# Notebook: a two-strand, one-helix minibinder against an alcohol dehydrogenase

One glutamate is the only acidic side chain in this target site. A lysine sits next to it on the same helix, and leucine, isoleucine, valine and alanine dominate the surface around them. A binder here must cover a greasy surface and also answer a close pair of opposite charges.

The target is an iron-containing alcohol dehydrogenase from Lachnospiraceae, possibly a single domain of it. Every structure and outcome below was computed by a structure prediction model; no assay measured any of them.

Target sequence: MGYSLSVLTNRNQGIKAPIASESFYPQYAIVDPTLTWSMPADLTASAGIDVLSHAVEGYWSRLHQPICDVLAVYAAKLVLTNIRTVYKDPNNQAAREKMAAASLIAGLAFGQPKTTASHACSFPLTNLYHIPHGEACGLTLDFFIRLNGTKDFRTRELTSQLGFYDYEQFADAVQRLKRDLHLRTNLTDLHINEEKKEELIRLSHHANLKNNPVEVTDEDLRRLYDGLCD

Starting binder sequence: MIRLSLEYDKYEDENGNTVWEFYIKVEIVDGDHTKIFLIVIKLVNDNITVTVTSDDDDDDDDEPIKRILLRLGRELGRPLLEYLR

The two are predicted to dock like this:
Amino acid sequence: MGYSLSVLTNRNQGIKAPIASESFYPQYAIVDPTLTWSMPADLTASAGIDVLSHAVEGYWSRLHQPICDVLAVYAAKLVLTNIRTVYKDPNNQAAREKMAAASLIAGLAFGQPKTTASHACSFPLTNLYHIPHGEACGLTLDFFIRLNGTKDFRTRELTSQLGFYDYEQFADAVQRLKRDLHLRTNLTDLHINEEKKEELIRLSHHANLKNNPVEVTDEDLRRLYDGLCD
Amino acid sequence: MIRLSLEYDKYEDENGNTVWEFYIKVEIVDGDHTKIFLIVIKLVNDNITVTVTSDDDDDDDDEPIKRILLRLGRELGRPLLEYLR
Repeated sequence: MGYSLSVLTNRNQGIKAPIASESFYPQYAIVDPTLTWSMPADLTASAGIDVLSHAVEGYWSRLHQPICDVLAVYAAKLVLTNIRTVYKDPNNQAAREKMAAASLIAGLAFGQPKTTASHACSFPLTNLYHIPHGEACGLTLDFFIRLNGTKDFRTRELTSQLGFYDYEQFADAVQRLKRDLHLRTNLTDLHINEEKKEELIRLSHHANLKNNPVEVTDEDLRRLYDGLCD
Repeated sequence: MIRLSLEYDKYEDENGNTVWEFYIKVEIVDGDHTKIFLIVIKLVNDNITVTVTSDDDDDDDDEPIKRILLRLGRELGRPLLEYLR
């Protein structure tokens, strides 16, 4: 699981540190753009959802920063408007370039704000059930859009800036996106029993959970995993 | 591996215009080799200027990468300008 060391600094007052990016898009697009067109569809989907989750979580993070907010909104818009095109037609160069830009911009957007609840929940899903990182983040993202949207003004602000009527519409759009990209929307095929579900809840208490704008309780996590495991 | 950093300055020029400059450093790390690119986005009033340089400006192999980074800088300029206004 990767993390970022980047810092957004005023040159007169700041400390400079690099962002370490684990995303495939920036490396492929910058080094040799033609390599992105050979990328498997499932990797395209997983990496694209990862970019979206970075942008969204960076925006609503308790560690948010105004310049990063601008970057986050723009990166999220680029993903939402281009990921289906790249998924369906890997030879669409314009859409590939937009997705590559989104990946770089999202990397800058979340470096200082870090990530929050979706990433916190992704770690046990990846470590115990080998779900790709981006897909694991996407699996829980719509739940946290709804949870944060009920209490957090910034989540509702992000929703509006992305062109959605309300946070429920945004969460529904993410769910539809996952289906369109053939990404997981549940965990029912894994036959996760109550003991394993309690393990997921316990392991979701990663440090990033504390960056979430709304406090995430064990009751919230139970509701999340009950819904995913059915 | 790609490492990113973002720095900025805000100041007034000789004519009293507010200037914002954004510096995006892109480090491409390939084993023991690191290639460094710098995107500079300069915002003055409604004007957006973007330049891209590298640690070896004489290397023609960098031109495709510079073009991609130049496009990135141009795409960021408008959203940043709109936010700051």

The charged pair is target Glu97 and Lys98. In the starting pose, binder Arg71 and Glu75 formed salt bridges with them, in that order. The binder's first strand ran along the target's N-terminal segment, and its helix lay across the greasy helices. Each variant was compared with the baseline, the best design so far, and replaced it only if predicted to be better.

## 1. Lysine in place of Leu80

Leu80, late in the binder helix, packed against target Val70. The mutation put a positive charge there. It was disfavored by the calculation. The model settled on no reliable placement for the variant, so its new contacts are unknown. A likely reason is that a charged side chain gains little beside a nonpolar valine.

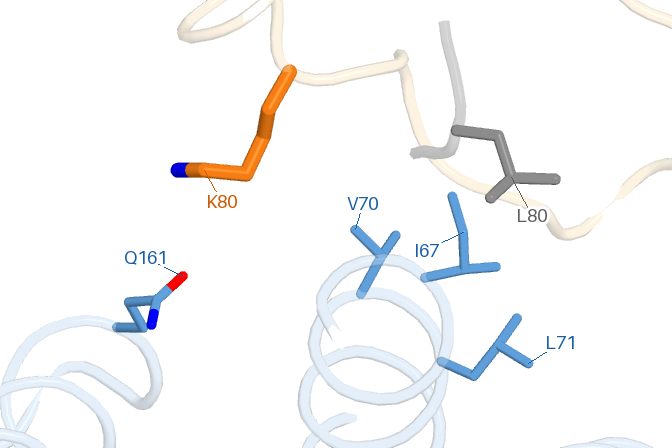
Lysine in place of Leu80, laid onto the earlier pose near target Ile67, Val70 and Leu71, with the old side chain gray, the new one orange and the target's residues blue. Only one of the repeated predictions is pictured each time, with dashes for its possible hydrogen bonds; the text goes by what most predictions agree on, which may be fewer bonds.

## 2. Glutamine in place of Glu7, tyrosine in place of Phe22, phenylalanine in place of Tyr23

Glu7, on strand 1, lay against target Lys16. On strand 2, Phe22 covered Ile67, while Tyr23 packed on Arg11 and hydrogen-bonded to it. Together, the three mutations were predicted to impair binding. No dependable pose emerged. The loss of polar partners for Lys16 and Arg11 may have contributed, but this variant cannot separate the three changes.

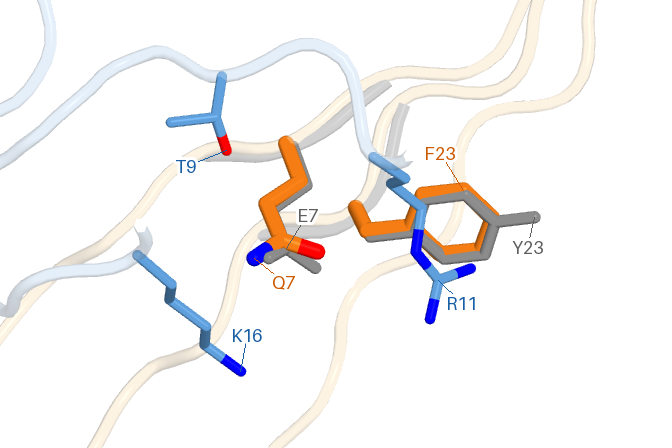
Glutamine in place of Glu7 and phenylalanine in place of Tyr23, laid onto the earlier pose near target Thr9, Arg11 and Lys16.

## 3. Arginine in place of Leu6

Leu6, in the middle of strand 1, made only light contact with target Ile67, Leu71 and Leu108. With arginine there, predicted binding was far weaker, and the model gave no trustworthy placement. The probable cause is charge: all three neighbors are nonpolar and offer arginine no partner.

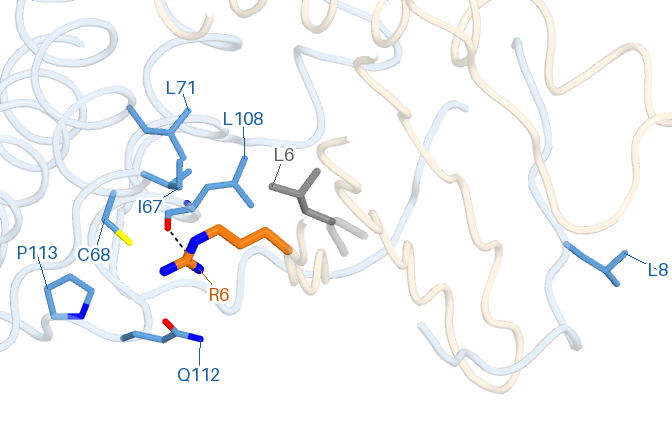
Arginine in place of Leu6, near target Leu8, Ile67, Leu71 and Leu108.

## 4. Tryptophan in place of Glu75

Glu75, on the helix, packed on target Tyr74 and formed a salt bridge with Lys98. The mutation exchanged a negative charge for a large aromatic ring. Predicted affinity decreased, again without a pose firm enough to read. Tryptophan cannot replace the salt bridge to Lys98, which plausibly accounts for the loss.

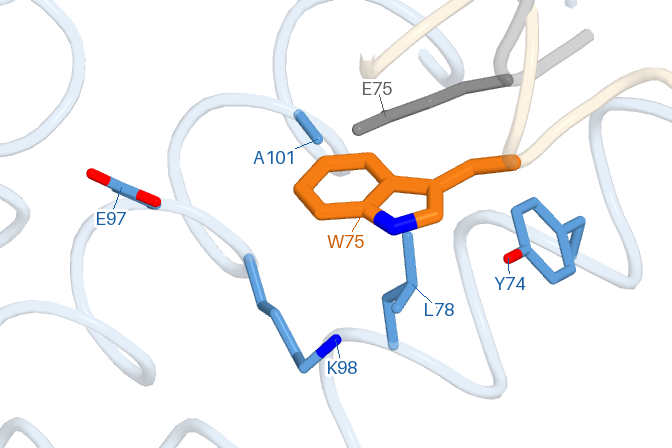
Tryptophan in place of Glu75, near target Tyr74, Leu78, Glu97, Lys98 and Ala101.

## 5. Glutamine in place of Glu7

This variant changed Glu7 alone, the strand 1 residue resting against target Lys16. The calculation disfavored it. Gln7 only grazed Leu8, Asn12 and Ile15, and the whole pose shifted. Binder Ile2 lost Pro26, Asp9 lost Arg11, and Ile28 traded Ile30 for Val31. Glutamine is similar in size to glutamate but uncharged, so the missing attraction to Lys16 is a reasonable suspect.

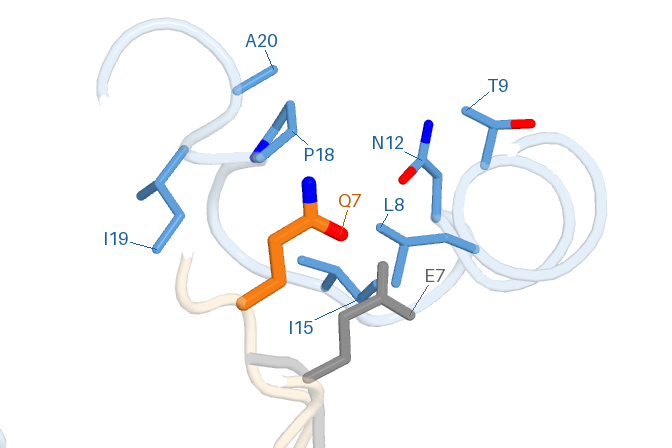
Glutamine in place of Glu7, near target Leu8, Asn12, Ile15 and Ile19.

## 6. Tyrosine in place of Leu4

Leu4, on strand 1, packed on target Leu104, Gly107 and Leu108, while its backbone paired with that of Ile19. Tyrosine was predicted to impair binding here. It kept all three packing contacts and added Ser21, but its backbone now paired with Ser21 instead of Ile19, and binder Leu80 came away from Val70. The bulkier ring may have disturbed the strand's placement.

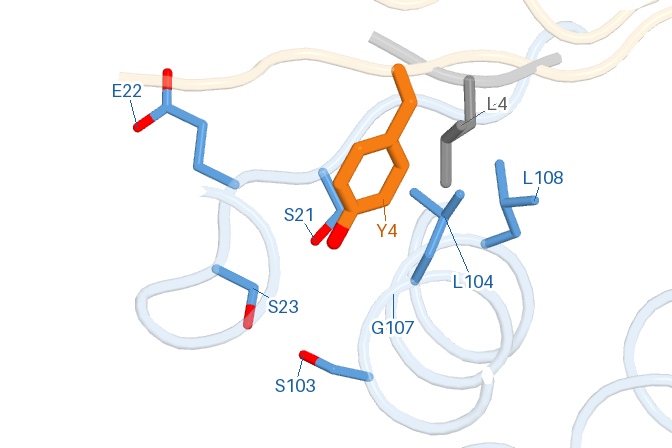
Tyrosine in place of Leu4, near target Ser21, Leu104, Gly107 and Leu108.

## 7. Tyrosine in place of Leu76

Leu76 faced target Leu71 and Ile105 from the binder helix. The mutation brought in a larger, partly polar aromatic side chain. Predicted affinity decreased by a large margin, and no pose could be relied on. Size is the likeliest problem, since tyrosine needs more room than leucine.

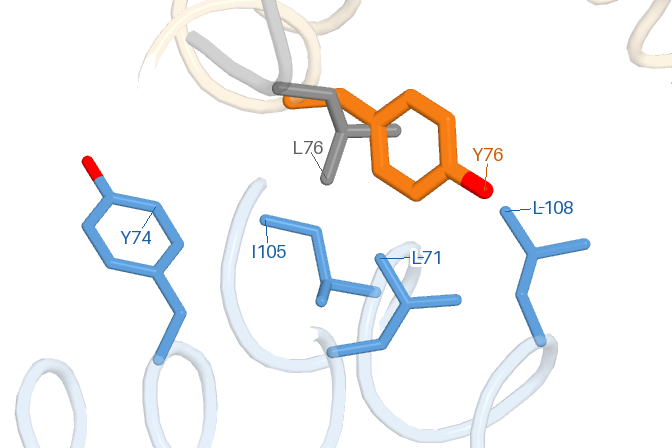
Tyrosine in place of Leu76, near target Leu71, Tyr74, Ile105 and Leu108.

## 8. Valine in place of Ile2, histidine in place of Ile68, lysine in place of Arg78

Ile2, on strand 1, packed on target Pro26, Gln27 and Ile30 and shared a backbone hydrogen bond with Ser21. On the helix, Ile68 touched Pro33, and Arg78 had no lasting contact. The calculation strongly favored this trio, and all three mutations entered the baseline.

Val2 kept Gln27 and Ile30 but lost Pro26 and the Ser21 bond. His68 reached Val31, Pro33, Glu97 and Ala101, while Lys78 still touched nothing steadily. Nearby, binder Ile28 and Ile65 moved from Ile30 to Val31, Ile28 also met target Tyr28, and Glu7 lost Lys16. Histidine, both aromatic and polar, may suit this mixed patch, but the credit cannot be divided among the three.

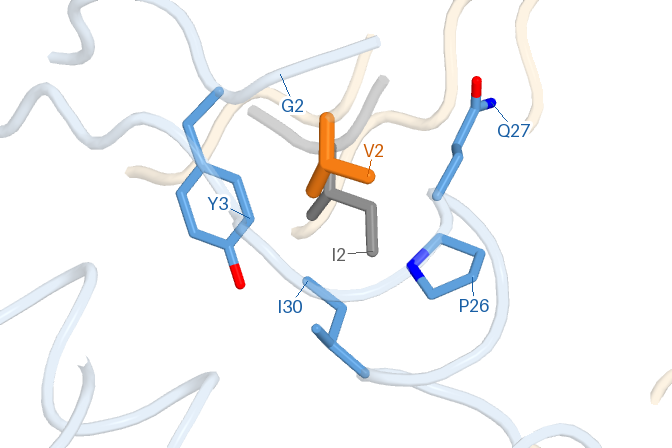
Valine in place of Ile2, near target Pro26, Gln27 and Ile30.

## 9. Tyrosine in place of Val2, methionine in place of Leu4, glutamate in place of Asp9

All three sites lie on strand 1. Val2 packed on target Gln27 and Ile30, and Leu4 on Gly107 and Leu108. Asp9 packed on Arg11 and hydrogen-bonded to the backbone of Asn12. Predicted binding was weaker with the trio in place. Tyr2 exchanged Gln27 for Ala20, Met4 added Leu104, and Glu9 formed a salt bridge with Arg11 but lost Asn12. Binder Val29 gained a backbone hydrogen bond to Gln27. With contacts both won and lost, the cause stays open.

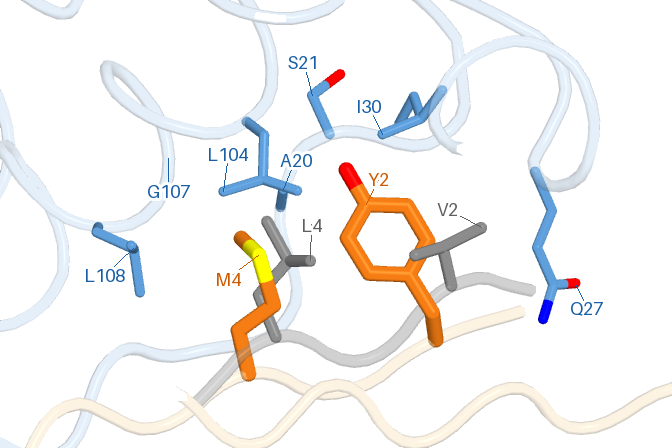
Methionine in place of Leu4 and tyrosine in place of Val2, near target Ala20, Gln27, Ile30, Leu104 and Leu108.

## 10. Tryptophan in place of Tyr23

Tyr23, on strand 2, packed on target Arg11. Tryptophan left predicted affinity essentially unchanged, so the baseline kept its tyrosine. Trp23 had no steady partner on the target, which suggests that the contact with Arg11 was contributing little in this pose.

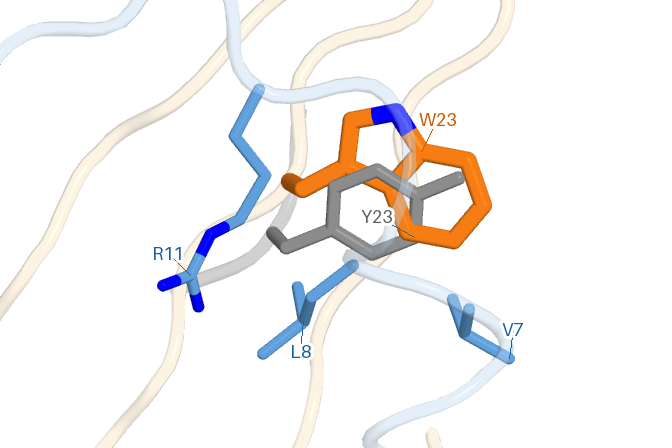
Tryptophan in place of Tyr23, near target Val7, Leu8 and Arg11.

## 11. Serine in place of Met1

Met1, at the start of strand 1, held target Gln27 through a backbone hydrogen bond. Serine was predicted to improve binding, and it joined the baseline. Ser1 kept that backbone bond. Elsewhere, the His68 side chain gained a hydrogen bond to the backbone of Ala29 and a contact with Ile30, losing Val31. Leu72 reached Ala100, and Ile28 left Tyr28. The methionine side chain was probably dispensable, as the bond to Gln27 does not depend on it.

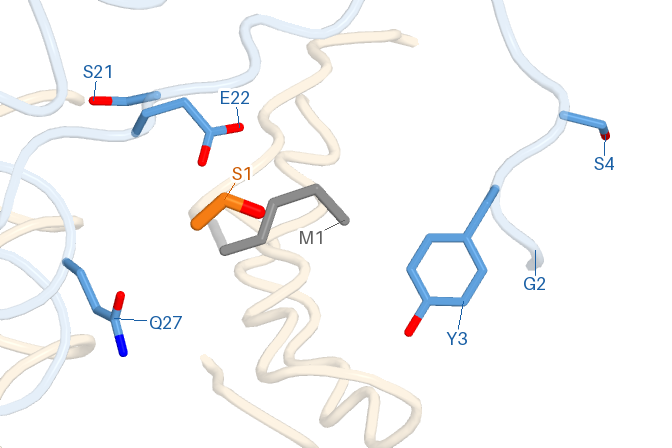
Serine in place of Met1, near target Ser4, Ser21 and Gln27.

## 12. Lysine in place of Arg3, glutamine in place of Leu6, glutamate in place of Tyr8

On strand 1, Arg3 had no steady contact. Leu6 packed on target Leu108 and paired backbone to backbone with Ile15, while Tyr8 packed on Thr9. Combined, the mutations were disfavored by the calculation. Lys3 still touched nothing. Gln6 packed on Ile15 and Leu108 without the backbone pairing, and Glu8 merely skimmed Gly14, Ile15 and Ile67. The pose moved: Phe22 gained Ile67, but Ser1 lost its bond to Gln27 and His68 lost Ile30. Added polarity against a greasy surface is one possible reason.

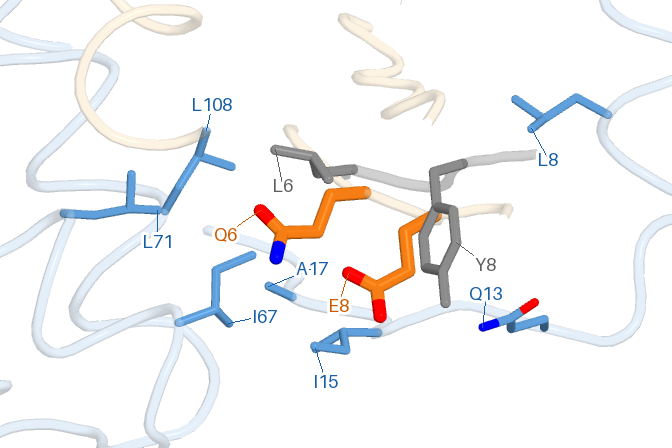
Glutamine in place of Leu6 and glutamate in place of Tyr8, near target Ile15, Ile67, Leu71 and Leu108.

## 13. Valine in place of Leu76

Leu76 now packed on target Ile105 and Leu108. Valine is shorter but equally nonpolar. Predicted affinity increased, and Val76 became part of the baseline. It kept Ile105 and gave up Leu108. Lys78 also lost Tyr74, Pro79 lost Leu71, and Tyr83 lost Pro66. The contact changes do not explain a gain; relief of crowding by a smaller side chain is only a guess.

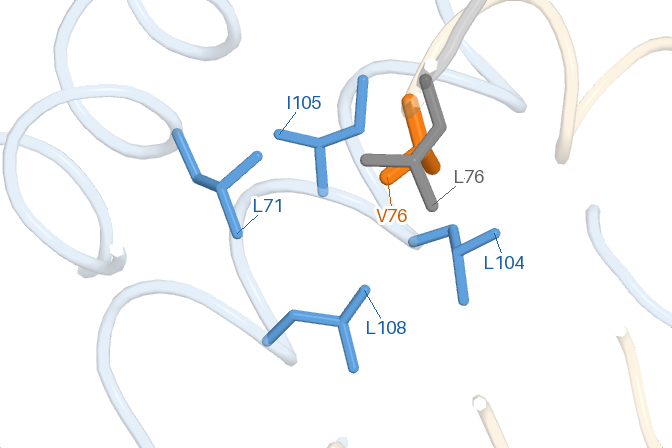
Valine in place of Leu76, near target Leu71, Leu104, Ile105 and Leu108.

## 14. Leucine in place of Val2, proline in place of Phe22, methionine in place of Glu27

Val2 packed on target Gln27. On strand 2, Phe22 brushed Ile67 and Glu27 had no steady contact. This combination was predicted to impair binding. Leu2 in fact gained Ile30 and a backbone hydrogen bond to Gln27, and Arg71 packed on Glu97. Pro22 lost Ile67, and Met27 touched nothing. The missing aromatic contact may matter, but the three effects are entangled.

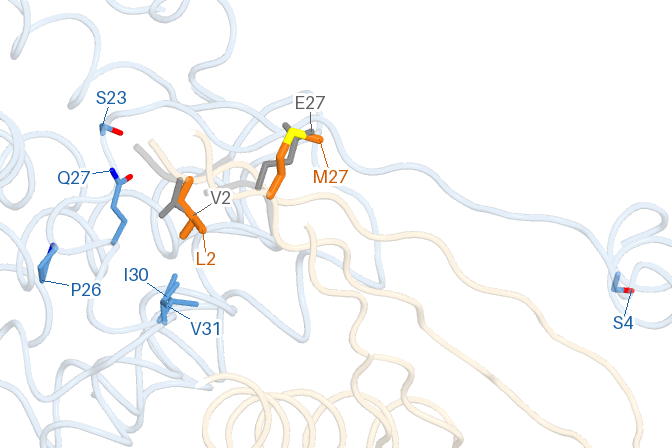
Leucine in place of Val2 and methionine in place of Glu27, near target Pro26, Gln27, Ile30 and Val31.

## 15. Phenylalanine in place of Tyr83

Tyr83, near the end of the helix, packed on target Ile67 and Val70. The mutation removed only its hydroxyl group. Even so, predicted binding was weaker. Phe83 kept Val70 but exchanged Ile67 for Leu5, while Val76 added Leu108. These contacts do not account for the drop, as the tyrosine had shown no hydrogen bond to the target.

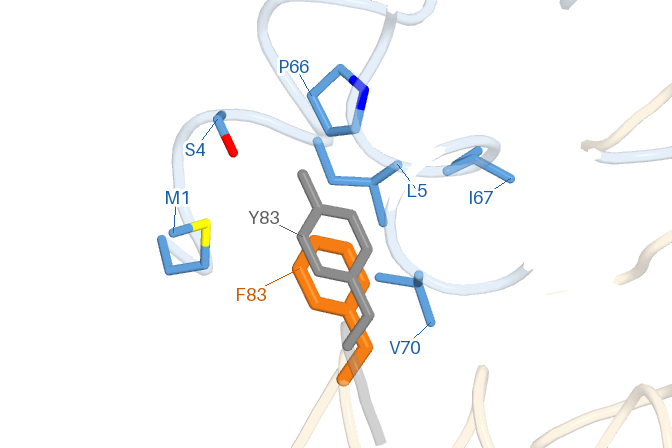
Phenylalanine in place of Tyr83, near target Leu5, Pro66, Ile67 and Val70.

## 16. Lysine in place of Arg3, isoleucine in place of Val76, arginine in place of Lys78

Arg3 skimmed target Ser4, and Val76 packed on Ile105. Lys78 sat close to Lys98, a like charge. As a set, the mutations lowered predicted affinity. Lys3 grazed Pro18 and Ile19, Ile76 held Ile105, and Arg78 had no steady contact. The pose shifted, giving Leu80 contact with Val70 but costing Leu72 its hold on Ala100, Glu75 on Ala101 and Tyr83 on Ile67. Those lost helix contacts fit the outcome, whichever mutation caused them.

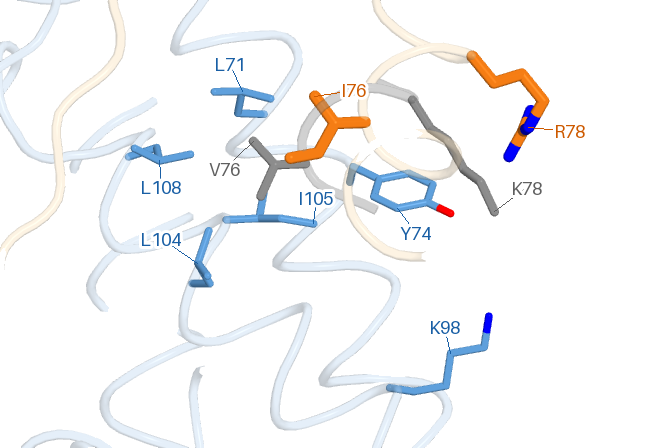
Isoleucine in place of Val76 and arginine in place of Lys78, near target Tyr74, Lys98, Leu104 and Ile105.

## 17. Histidine in place of Lys10, leucine in place of Ile24, isoleucine in place of Leu72

Lys10, on strand 1, grazed target Gln13. Ile24, on strand 2, packed on Leu108, and Leu72, on the helix, covered Ala100, Ala101 and Leu104. The calculation disfavored the trio. His10 touched nothing steadily, Leu24 added Leu104, and Ile72 lost Ala100, while Arg71 packed on Glu97. The looser cover over the alanines may have hurt, though the mutations were not tested apart.

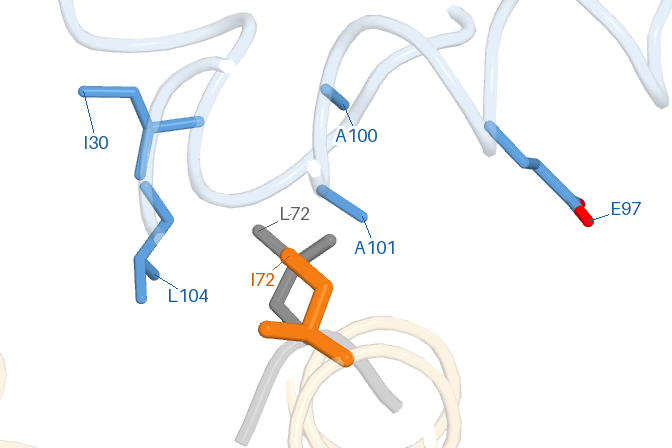
Isoleucine in place of Leu72, near target Glu97, Ala100, Ala101 and Leu104.

## 18. Valine in place of Lys10

Here Lys10 was changed alone, from a residue that barely reached target Gln13. Predicted binding was about the same, so lysine stayed. Val10 made no steady contact either. Neither side chain appears to do much at this edge of the interface.

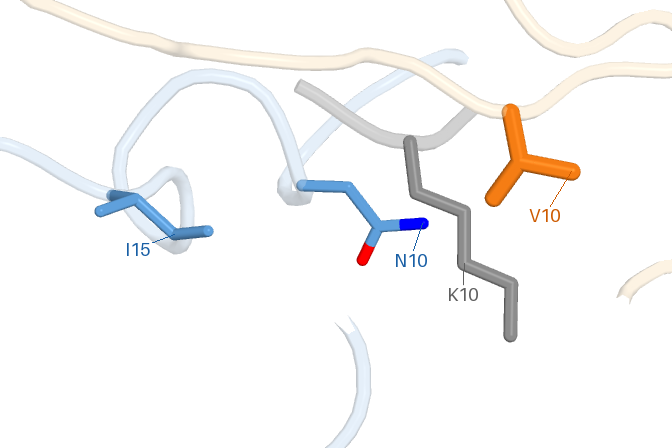
Valine in place of Lys10, near target Asn10 and Ile15.

## The best design

The last baseline, and so the best design, carried Ser1, Val2, His68, Val76 and Lys78. Its predicted binding was far stronger than the starting design's, with a confidently modelled interface.

Final binder sequence: SVRLSLEYDKYEDENGNTVWEFYIKVEIVDGDHTKIFLIVIKLVNDNITVTVTSDDDDDDDDEPIKRHLLRLGREVGKPLLEYLR

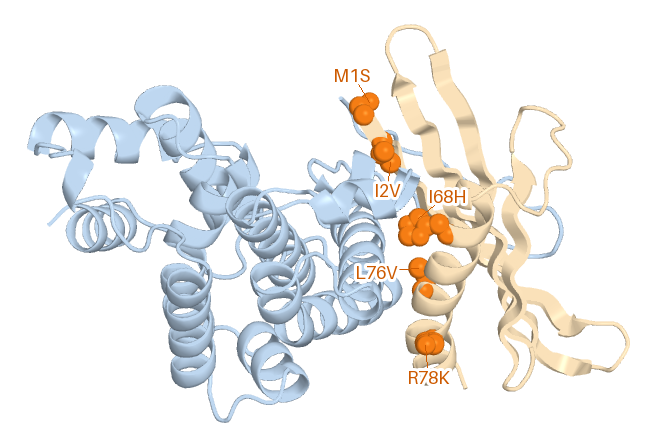
The whole final complex, with the target pale blue, the binder pale orange and the side chains that differ from the start shown as orange spheres.

## What this target wants from a binder

The predictions favor a mostly nonpolar face with a few well-placed charges. On strand 1, position 4 calls for leucine against Leu104, Gly107 and Leu108; tyrosine alone was worse. Position 6 should stay nonpolar, since arginine was very costly. Glutamate is favored at position 7, although its contact with Lys16 was absent from later poses. A small serine suits position 1.

On the helix, position 72 covers Ala100, Ala101 and Leu104 with leucine, and position 80 needs a nonpolar side chain near Ile67 and Leu71. Position 76, against Ile105, favors compact valine over leucine and especially over tyrosine. Glutamate at 75 answers Lys98, and Arg71, never varied, answers Glu97. Tyrosine at 83 is favored over phenylalanine, for reasons the contacts leave unclear.

Histidine at 68, bonded to the backbone of Ala29, looks promising, but it arrived together with Val2 and Lys78, so its own share is unknown. Positions 10 and 23 tolerated the single changes tried.

What to avoid is charge facing the greasy helices, extra bulk at position 76, and the loss of the acid that meets Lys98.